Q: The target is ribulose-phosphate 3-epimerase from Candidatus Gottesmanbacteria.

Target sequence: MTDVTPAIFTDDPEILNQQIAFLAPYVPWIQLDLSDGTMVPTATVMDMEKLKAILSEHKDTSFEAHLMVDNPVKYFKLLADAGFKRIIAQVECSDPRQFLDEAQLDSMEVGLALDGASELDIIEPFLEMVDLVVIMTIEAGSPDAPFLPESLEKMRSLRHHYPDLSIAAEGNIDEVKGKLLGEAGVSRLVVAADTLLRDPAQIASILEALQGK

Starting minibinder: SEEEREEEYEEVKEKILEVLKKYYGLDENSDPDEVEEHVDIFFHIYEENGISIEEYLERYREVRIKLEEFYNR

A model of the two together, with the target as the first chain:
Amino acid sequence: MTDVTPAIFTDDPEILNQQIAFLAPYVPWIQLDLSDGTMVPTATVMDMEKLKAILSEHKDTSFEAHLMVDNPVKYFKLLADAGFKRIIAQVECSDPRQFLDEAQLDSMEVGLALDGASELDIIEPFLEMVDLVVIMTIEAGSPDAPFLPESLEKMRSLRHHYPDLSIAAEGNIDEVKGKLLGEAGVSRLVVAADTLLRDPAQIASILEALQGK
Amino acid sequence: SEEEREEEYEEVKEKILEVLKKYYGLDENSDPDEVEEHVDIFFHIYEENGISIEEYLERYREVRIKLEEFYNR
Repeated sequence: MTDVTPAIFTDDPEILNQQIAFLAPYVPWIQLDLSDGTMVPTATVMDMEKLKAILSEHKDTSFEAHLMVDNPVKYFKLLADAGFKRIIAQVECSDPRQFLDEAQLDSMEVGLALDGASELDIIEPFLEMVDLVVIMTIEAGSPDAPFLPESLEKMRSLRHHYPDLSIAAEGNIDEVKGKLLGEAGVSRLVVAADTLLRDPAQIASILEALQGK
Repeated sequence: SEEEREEEYEEVKEKILEVLKKYYGLDENSDPDEVEEHVDIFFHIYEENGISIEEYLERYREVRIKLEEFYNR
């Protein structure tokens, strides 16, 4: 079965804390989508003291940051101090190698995400340096963008050439698409928190549907 | 409308079946219910994109060609 990680994309700390509280009982990991406006036009909650305070209220949950910024090295130590257990940068950032080198100096898990418009060739050289990859099925920072069908071929090709690689898919995922992504060899679905919270009483059944049941 | 959706489904189904046969190994010898389920999923994604079936398939072909060139160079 494919694992499901909810992703929260917001500039409002109250919404952030509230969504974490609803989701934390159901999942071991929650992703926070973080941006400072340098890579994508929308900025999110980026106040490290606020992030640290919020995460400290949910000690049984592991948090990952999907960092959609031009300079992810700037944030690595701050996010580690805030309590994140995994940081995922865009391979399209200014210096993905420097980001990975900095990550090797810490015990935190590291990943790279590939934007929906980008080709596999730019991320392939880094695959032995990361704990996971995220293949985006939309353009980064565009939560309402349509699912890019060609992303399925990227995932199938990665799984074919890298049988043990941790591959996540992110972007406009619903129960219908989750089945096809699992067949493509994806091990984890990163799903917008709003998809799970459309009916908070049904989070468990929505998770089961996403996992291909 | 549901009637318009059914007409569009029939128009694009043959092109989706070509993709399923070539890349998913789903053809006339496969379980018909499995084939129909995959057609439905691909049509769902096609509808979301709001582009012509030709443009939808061209994006798919372009990525396939680039991947083959990358891994076979």

A: Every structure and effect described here is computed, not measured, resting on how a prediction model rates the interface.

Q: The first trial is I41->L/R64->K/L67->D. Binder I41 touches target V176, K179 and L180, R64 salt-bridges target E153, and L67 lies against target L120, E153 and S157. Will the target be bound less tightly?

A: Yes, less tightly in the prediction. The binder shifts, K64 has no steady partner, and D67 lands near target E139 and E150. The lost bridge and charge repulsion may both contribute. The starting design remains the template, the best so far.

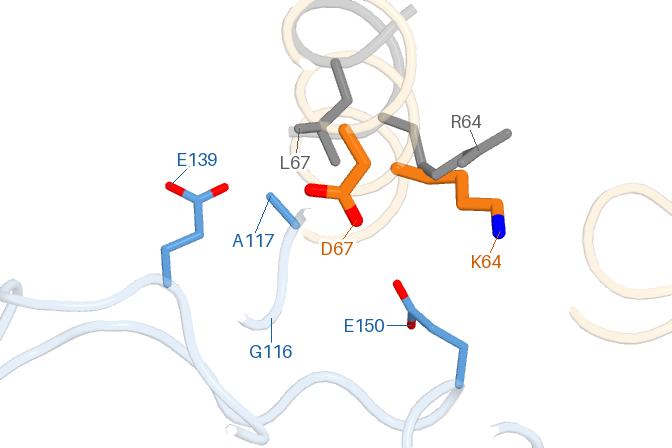
L67->D and R64->K near target E139 and E150, old binder overlaid on the new pose, with old side chains gray, new ones orange and target residues blue. Throughout, dashed lines are the polar contacts of just the one model drawn; the text counts only contacts that most of the models share.

Q: Binder E48 bonds with target N172 and K177, and V63 touches target E150. Claim: E48->V/V63->R binds better than the template. Agree or disagree?

A: Disagree; it is predicted to bind far worse. No reliable pose emerges, so contacts cannot explain why.

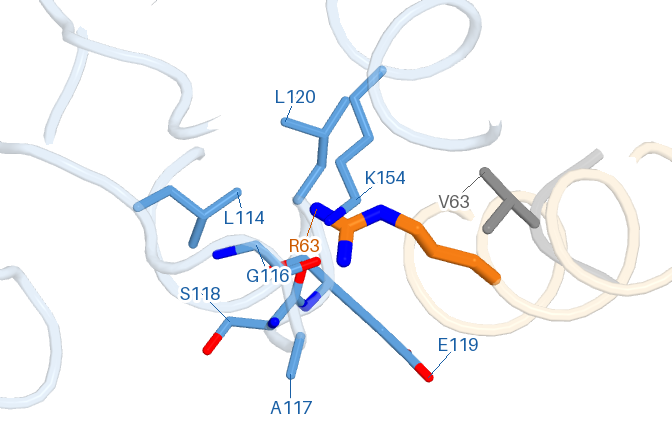
V63->R overlaid on the earlier pose, near target E119, L120 and K154.

Q: Binder H38 hydrogen-bonds to target E183, and F70 rests on target D121 and E124. Is the effect of H38->Y/F70->Y on affinity positive, negative, or null?

A: Negative, as modelled. Y38 keeps the bond and reaches target L180, while Y70 adds a hydrogen bond to target E124. These gains leave the decline unexplained.

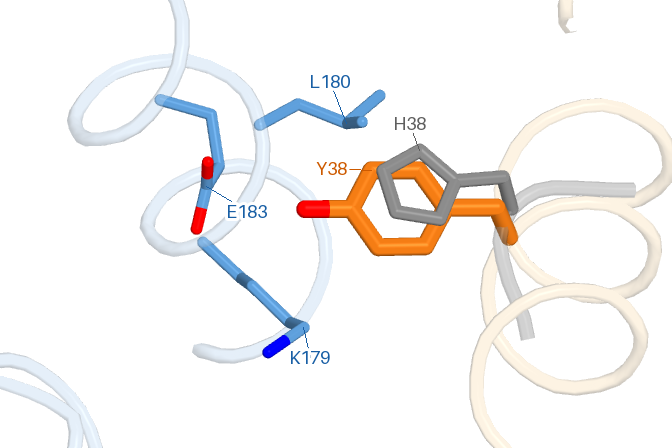
H38->Y beside target K179, L180 and E183.

Q: Binder Y60 hydrogen-bonds to target E153, and Y71 touches target H161. I need a binder at least as good as the template. Does Y60->A/Y71->W clear that bar?

A: No, its predicted binding falls short. W71 spreads across target E124, H161 and Y162 and bonds to S157, but A60 loses its hydrogen bond. Shrinking that side chain may cost more than tryptophan adds.

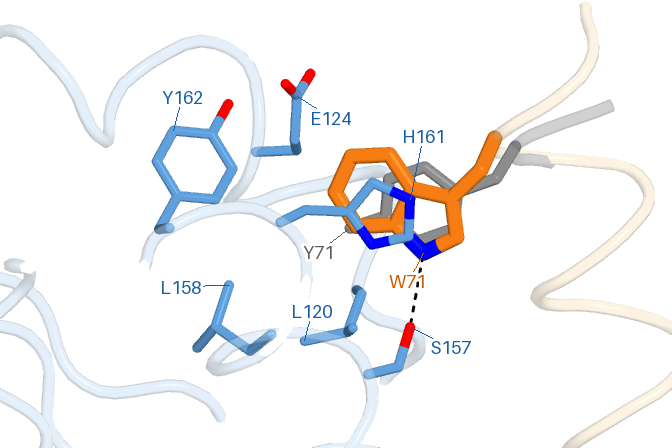
Y71->W among target E124, S157, H161 and Y162.

Q: Binder H38 bonds to target E183, F42 touches target L180, and L67 meets target L120, E153 and S157. Could H38->K/F42->L/L67->Y give a tighter hold?

A: No, a far looser hold is expected. The binder cannot be placed with confidence, and no single swap can be blamed.

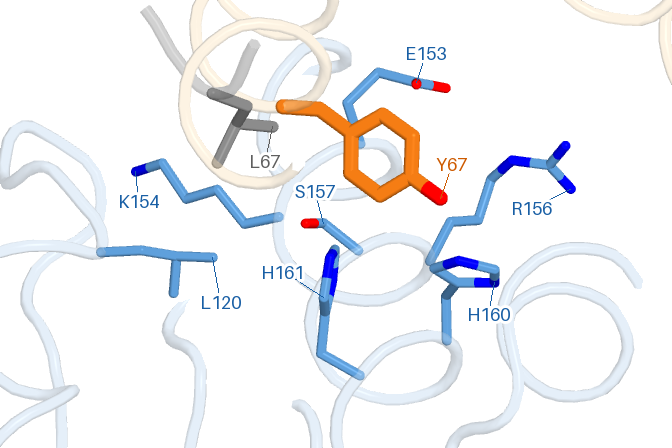
L67->Y overlaid on the earlier pose, near target L120, E153 and S157.

Q: Binder H38 bonds to target E183, Y60 to target E153, and F70 touches target D121 and E124. Does H38->Y/Y60->M/F70->Y improve recognition?

A: Yes, predicted recognition improves, and this becomes the template. M60 settles against target P149, and binder Y24 gains a hydrogen bond to target E153. The two tyrosine swaps alone lose ground, so Y60->M makes the difference here, perhaps because flexible, nonpolar methionine fits the proline ring.

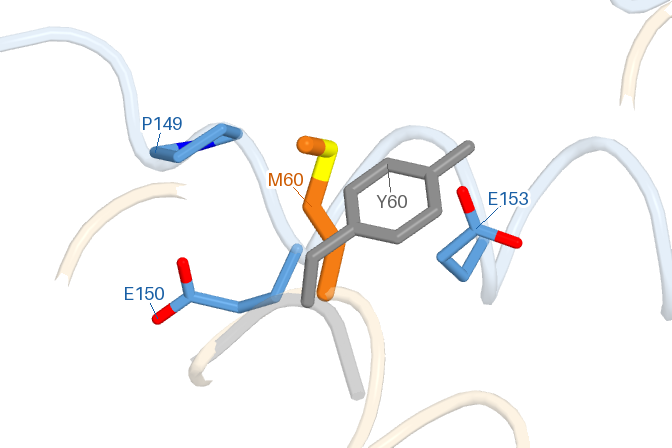
Y60->M beside target P149, E150 and E153.

Q: On helix 3, binder V63 touches target E150 and E153, and R64 salt-bridges the latter. Will the target be bound less tightly after V63->Q/R64->K?

A: Yes, far less tightly, as computed. Q63 gains a hydrogen bond to target E119, but K64 only grazes target E153. Lysine may lack the reach to maintain arginine's bridge.

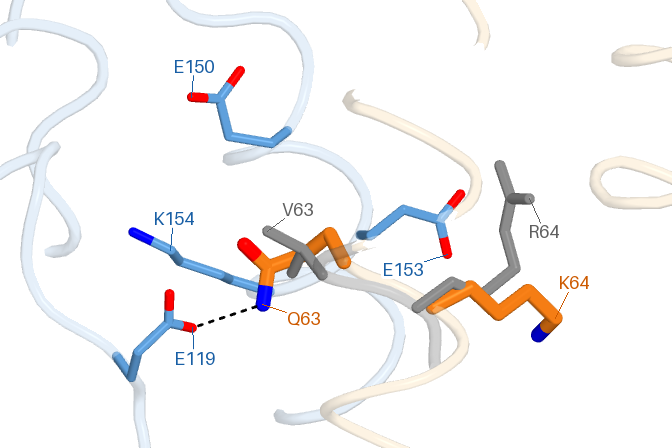
V63->Q and R64->K near target E119, E150, E153 and K154.

Q: Binder R64 pairs with target E153, while Y71 bonds to target E124 and touches H161. Claim: R64->K/Y71->F is the better binder. Agree or disagree?

A: Disagree; its modelled binding is far worse. The salt bridge disappears again, and F71 contacts target L120, E124 and H161 without a hydrogen bond. Both polar losses could matter.

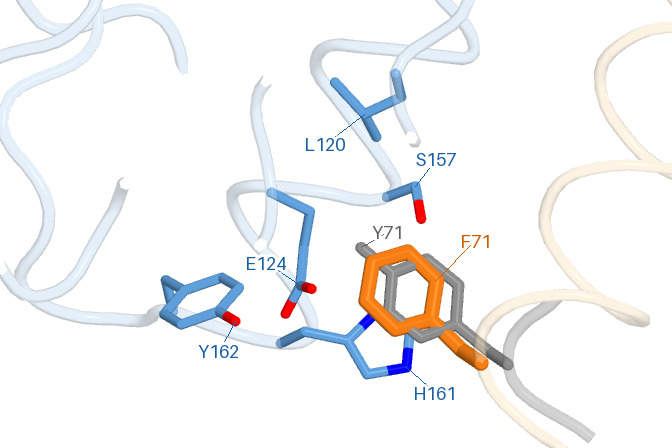
Y71->F among target L120, E124 and H161.

Q: Binder V63 still touches target E150 and E153, and Y71 target E124 and H161. Is the effect of V63->Q/Y71->W positive, negative, or null?

A: Positive for predicted affinity, and both swaps join the template. Q63 hydrogen-bonds to target E119 and reaches K154; W71 bonds to target S157 and extends onto Y162. The added bonding and broader ring probably help, suggesting that companion swaps caused their earlier losses, though neither is isolated.

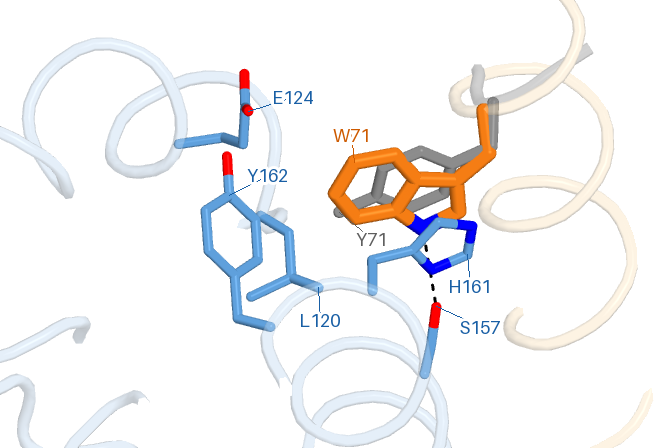
Y71->W beside target S157, H161 and Y162.

Q: Binder Y56 rests on target P149, and L67 on target L120, E153 and S157. Does Y56->D/L67->D at least match this template?

A: No, it falls short in the prediction. D56 still touches target P149, while D67 retains only target S157 and approaches E119. Replacing nonpolar packing with negative charge probably suits this acidic surface poorly.

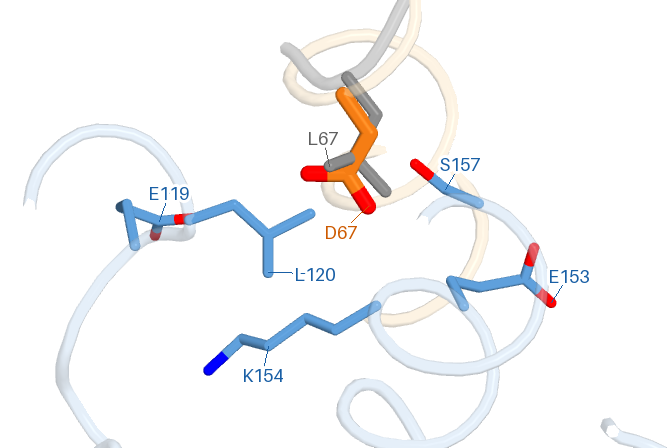
L67->D near target E119, L120 and S157.

Q: Binder R64 bridges to target E153, L67 touches target L120, and W71 bonds to target S157. Could R64->K/L67->D/W71->F tighten the hold?

A: No, the computed hold is far looser. K64 touches target E153 without a bridge, D67 sits near target E119, and F71 loses target S157 and Y162. Several helix 3 anchors seem to weaken together.

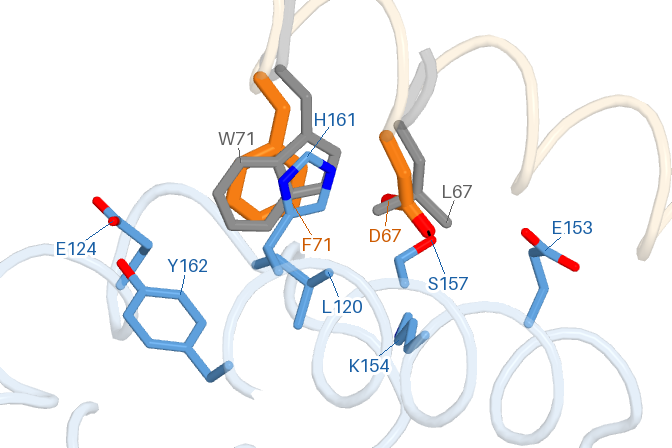
W71->F and L67->D near target L120, S157, H161 and Y162.

Q: Binder Y56 contacts target P149, and W71 covers target E124, H161 and Y162. Does Y56->D/W71->F confer improved recognition?

A: No, predicted recognition worsens greatly. Without a dependable pose, the cause stays open.

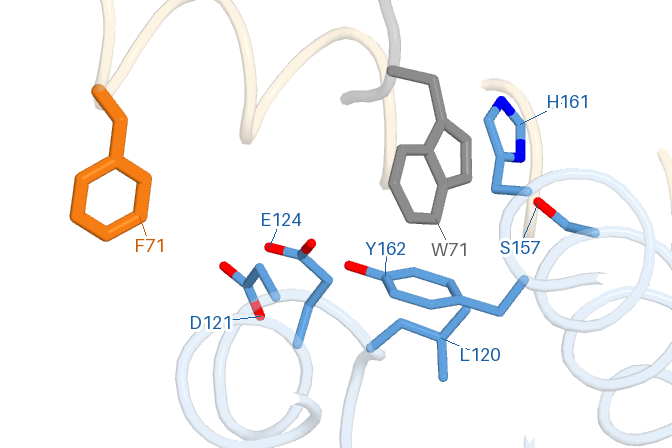
W71->F overlaid on the earlier pose, near target E124, H161 and Y162.

Q: Binder I41 touches target V176 and L180, E48 bonds with target F147, N172 and K177, and Q63 with target E119. Will I41->M/E48->T/Q63->N bind less tightly?

A: Yes, far less tightly, as modelled. M41 keeps its neighbours, but T48 scarcely reaches target K177, and N63 trades target E119 for the backbone of E150. The shorter polar side chains likely cannot span the original gaps.

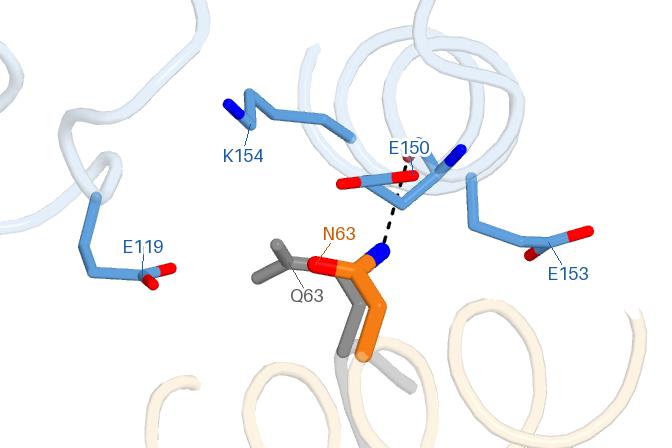
Q63->N near target E119 and E150.

Q: Binder H44, on helix 2, bonds to target D174 and touches V176 and K177. L67 meets target L120, and W71 bonds to target S157. Claim: H44->E/L67->D/W71->F binds better. Agree or disagree?

A: Disagree; predicted binding is about equal, so the template stays. E44 sits near target D174, D67 near target E119, and F71 loses the hydrogen bond. These unfavorable-looking changes do not explain the tie.

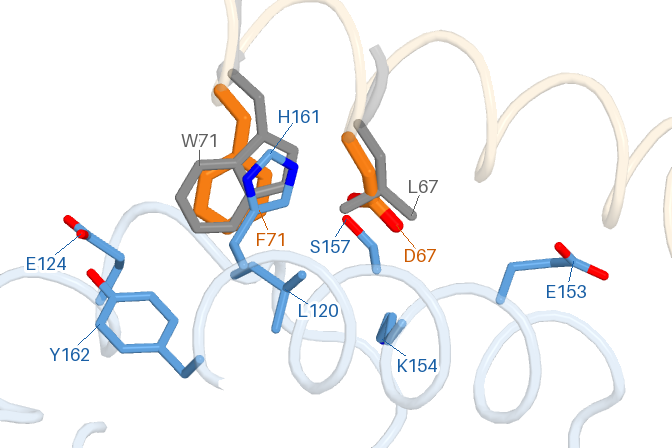
W71->F and L67->D beside target L120, E124, S157 and H161.

Q: Binder I41 touches target V176 and L180, H44 bonds to target D174, and L67 contacts target L120, E153 and S157. Is the effect of I41->L/H44->E/L67->D positive, negative, or null?

A: Essentially null for computed affinity, leaving the template unchanged. L41 touches target K177 and L180, and E44 salt-bridges that lysine. This might offset the packing D67 loses, although the previous trial ties without that bridge.

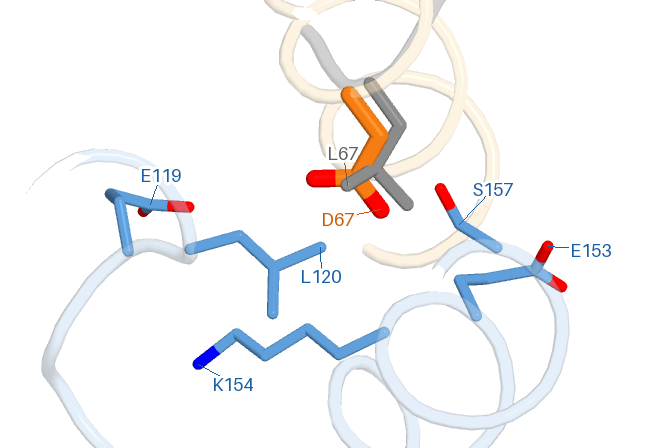
L67->D among target E119, L120, E153 and S157.

Q: On helix 1, binder Y23 makes a backbone hydrogen bond to target R156, while on helix 2, H44 bonds to target D174. Is Y23->L/H44->N at least as good as the template?

A: No, it is expected to fall short. L23 preserves the backbone bond, but N44 has no lasting contact, and binder Y24 leaves target E153 and R156 for L180 and E183. Either disruption could contribute.

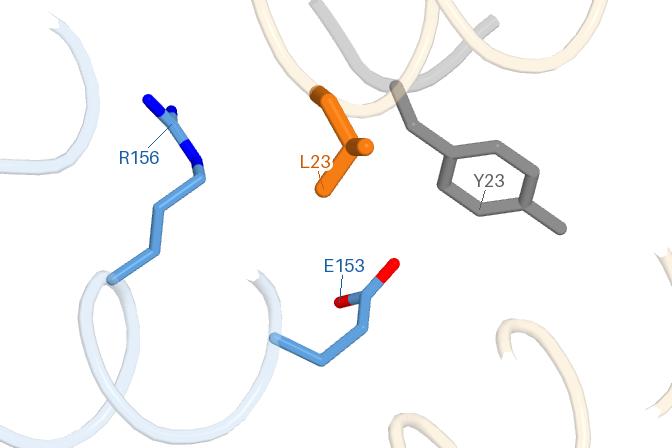
Y23->L near target E153 and R156, with the old binder overlaid on the new pose.

Q: Binder Y56 touches target P149, R64 bridges to target E153, and Y70 bonds to target E124. Could Y56->I/R64->F/Y70->I give a tighter hold?

A: No, a much looser one is predicted. I56 stays on target P149, F64 hardly meets target E153, and I70 lies against target L120 and D121. Nonpolar side chains cannot replace the bonds to the two glutamates, which probably hurts.

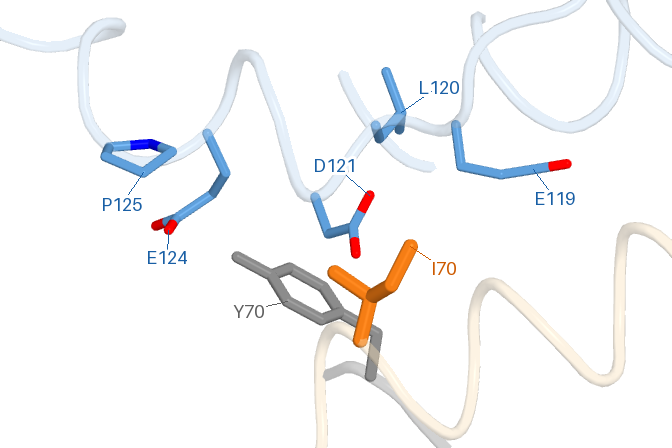
Y70->I beside target L120, D121 and E124.

Q: Binder Y24 bonds to target E153, Y38 to target E183, and L67 touches target L120, E153 and S157. Does Y24->M/Y38->A/L67->F improve recognition?

A: No, modelled recognition is far worse. Removing two hydrogen-bonding rings may contribute, but there is no trustworthy pose to confirm it.

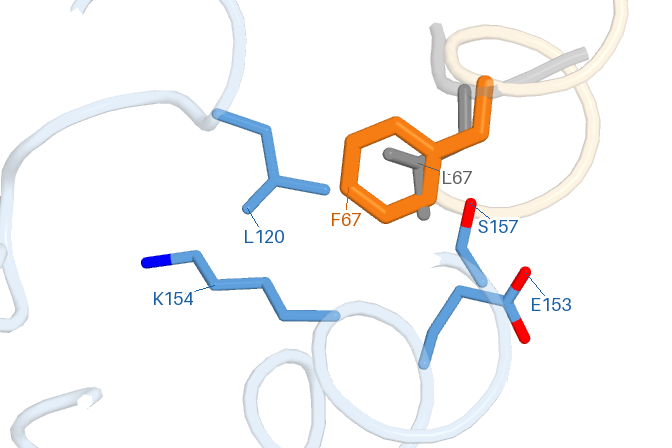
L67->F near target L120, E153, K154 and S157.

Q: Which design is best overall?

A: The template carrying H38->Y/Y60->M/V63->Q/F70->Y/Y71->W. It is predicted to bind far better than the start, with a confidently modelled interface.

Its sequence: SEEEREEEYEEVKEKILEVLKKYYGLDENSDPDEVEEYVDIFFHIYEENGISIEEYLERMREQRIKLEEYWNR

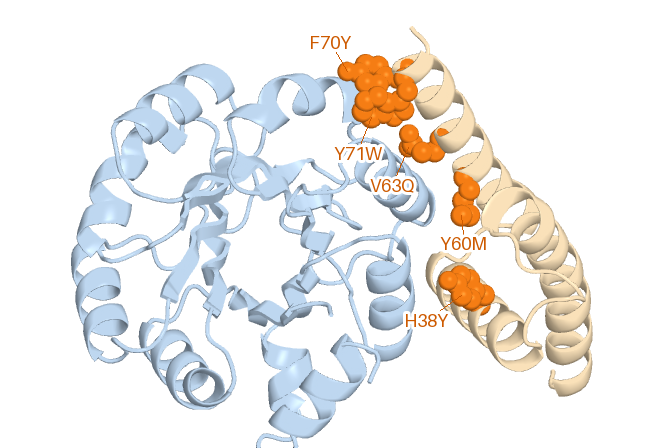
The final complex, target pale blue and binder pale orange, with side chains that differ from the start as orange spheres.

Q: What does this target want from a binder?

A: The predictions favor nonpolar packing alongside long polar side chains. Binder I41, F42, I45, Y56 and M60 cover target F147, P149, V176 and L180. Methionine at 60 has the clearest support, since a comparison isolates it.

Around that patch, they favor arginine at binder position 64 for target E153, glutamine at 63 for target E119, and glutamate at 48 for target N172, K177 and the F147 backbone. Tryptophan at 71 appears to suit target S157, H161 and Y162. Binder Y38 and Y70 bond to target glutamates, but that pair alone brings no predicted gain.

The predictions argue against shortening those polar side chains or making them nonpolar. Every variant replacing binder R64, E48 or Y56 fares worse, though always with other swaps present. Leucine is the safest choice at 67: variants with aromatic rings there lose a reliable pose, and those with aspartate only break even when they also carry H44->E.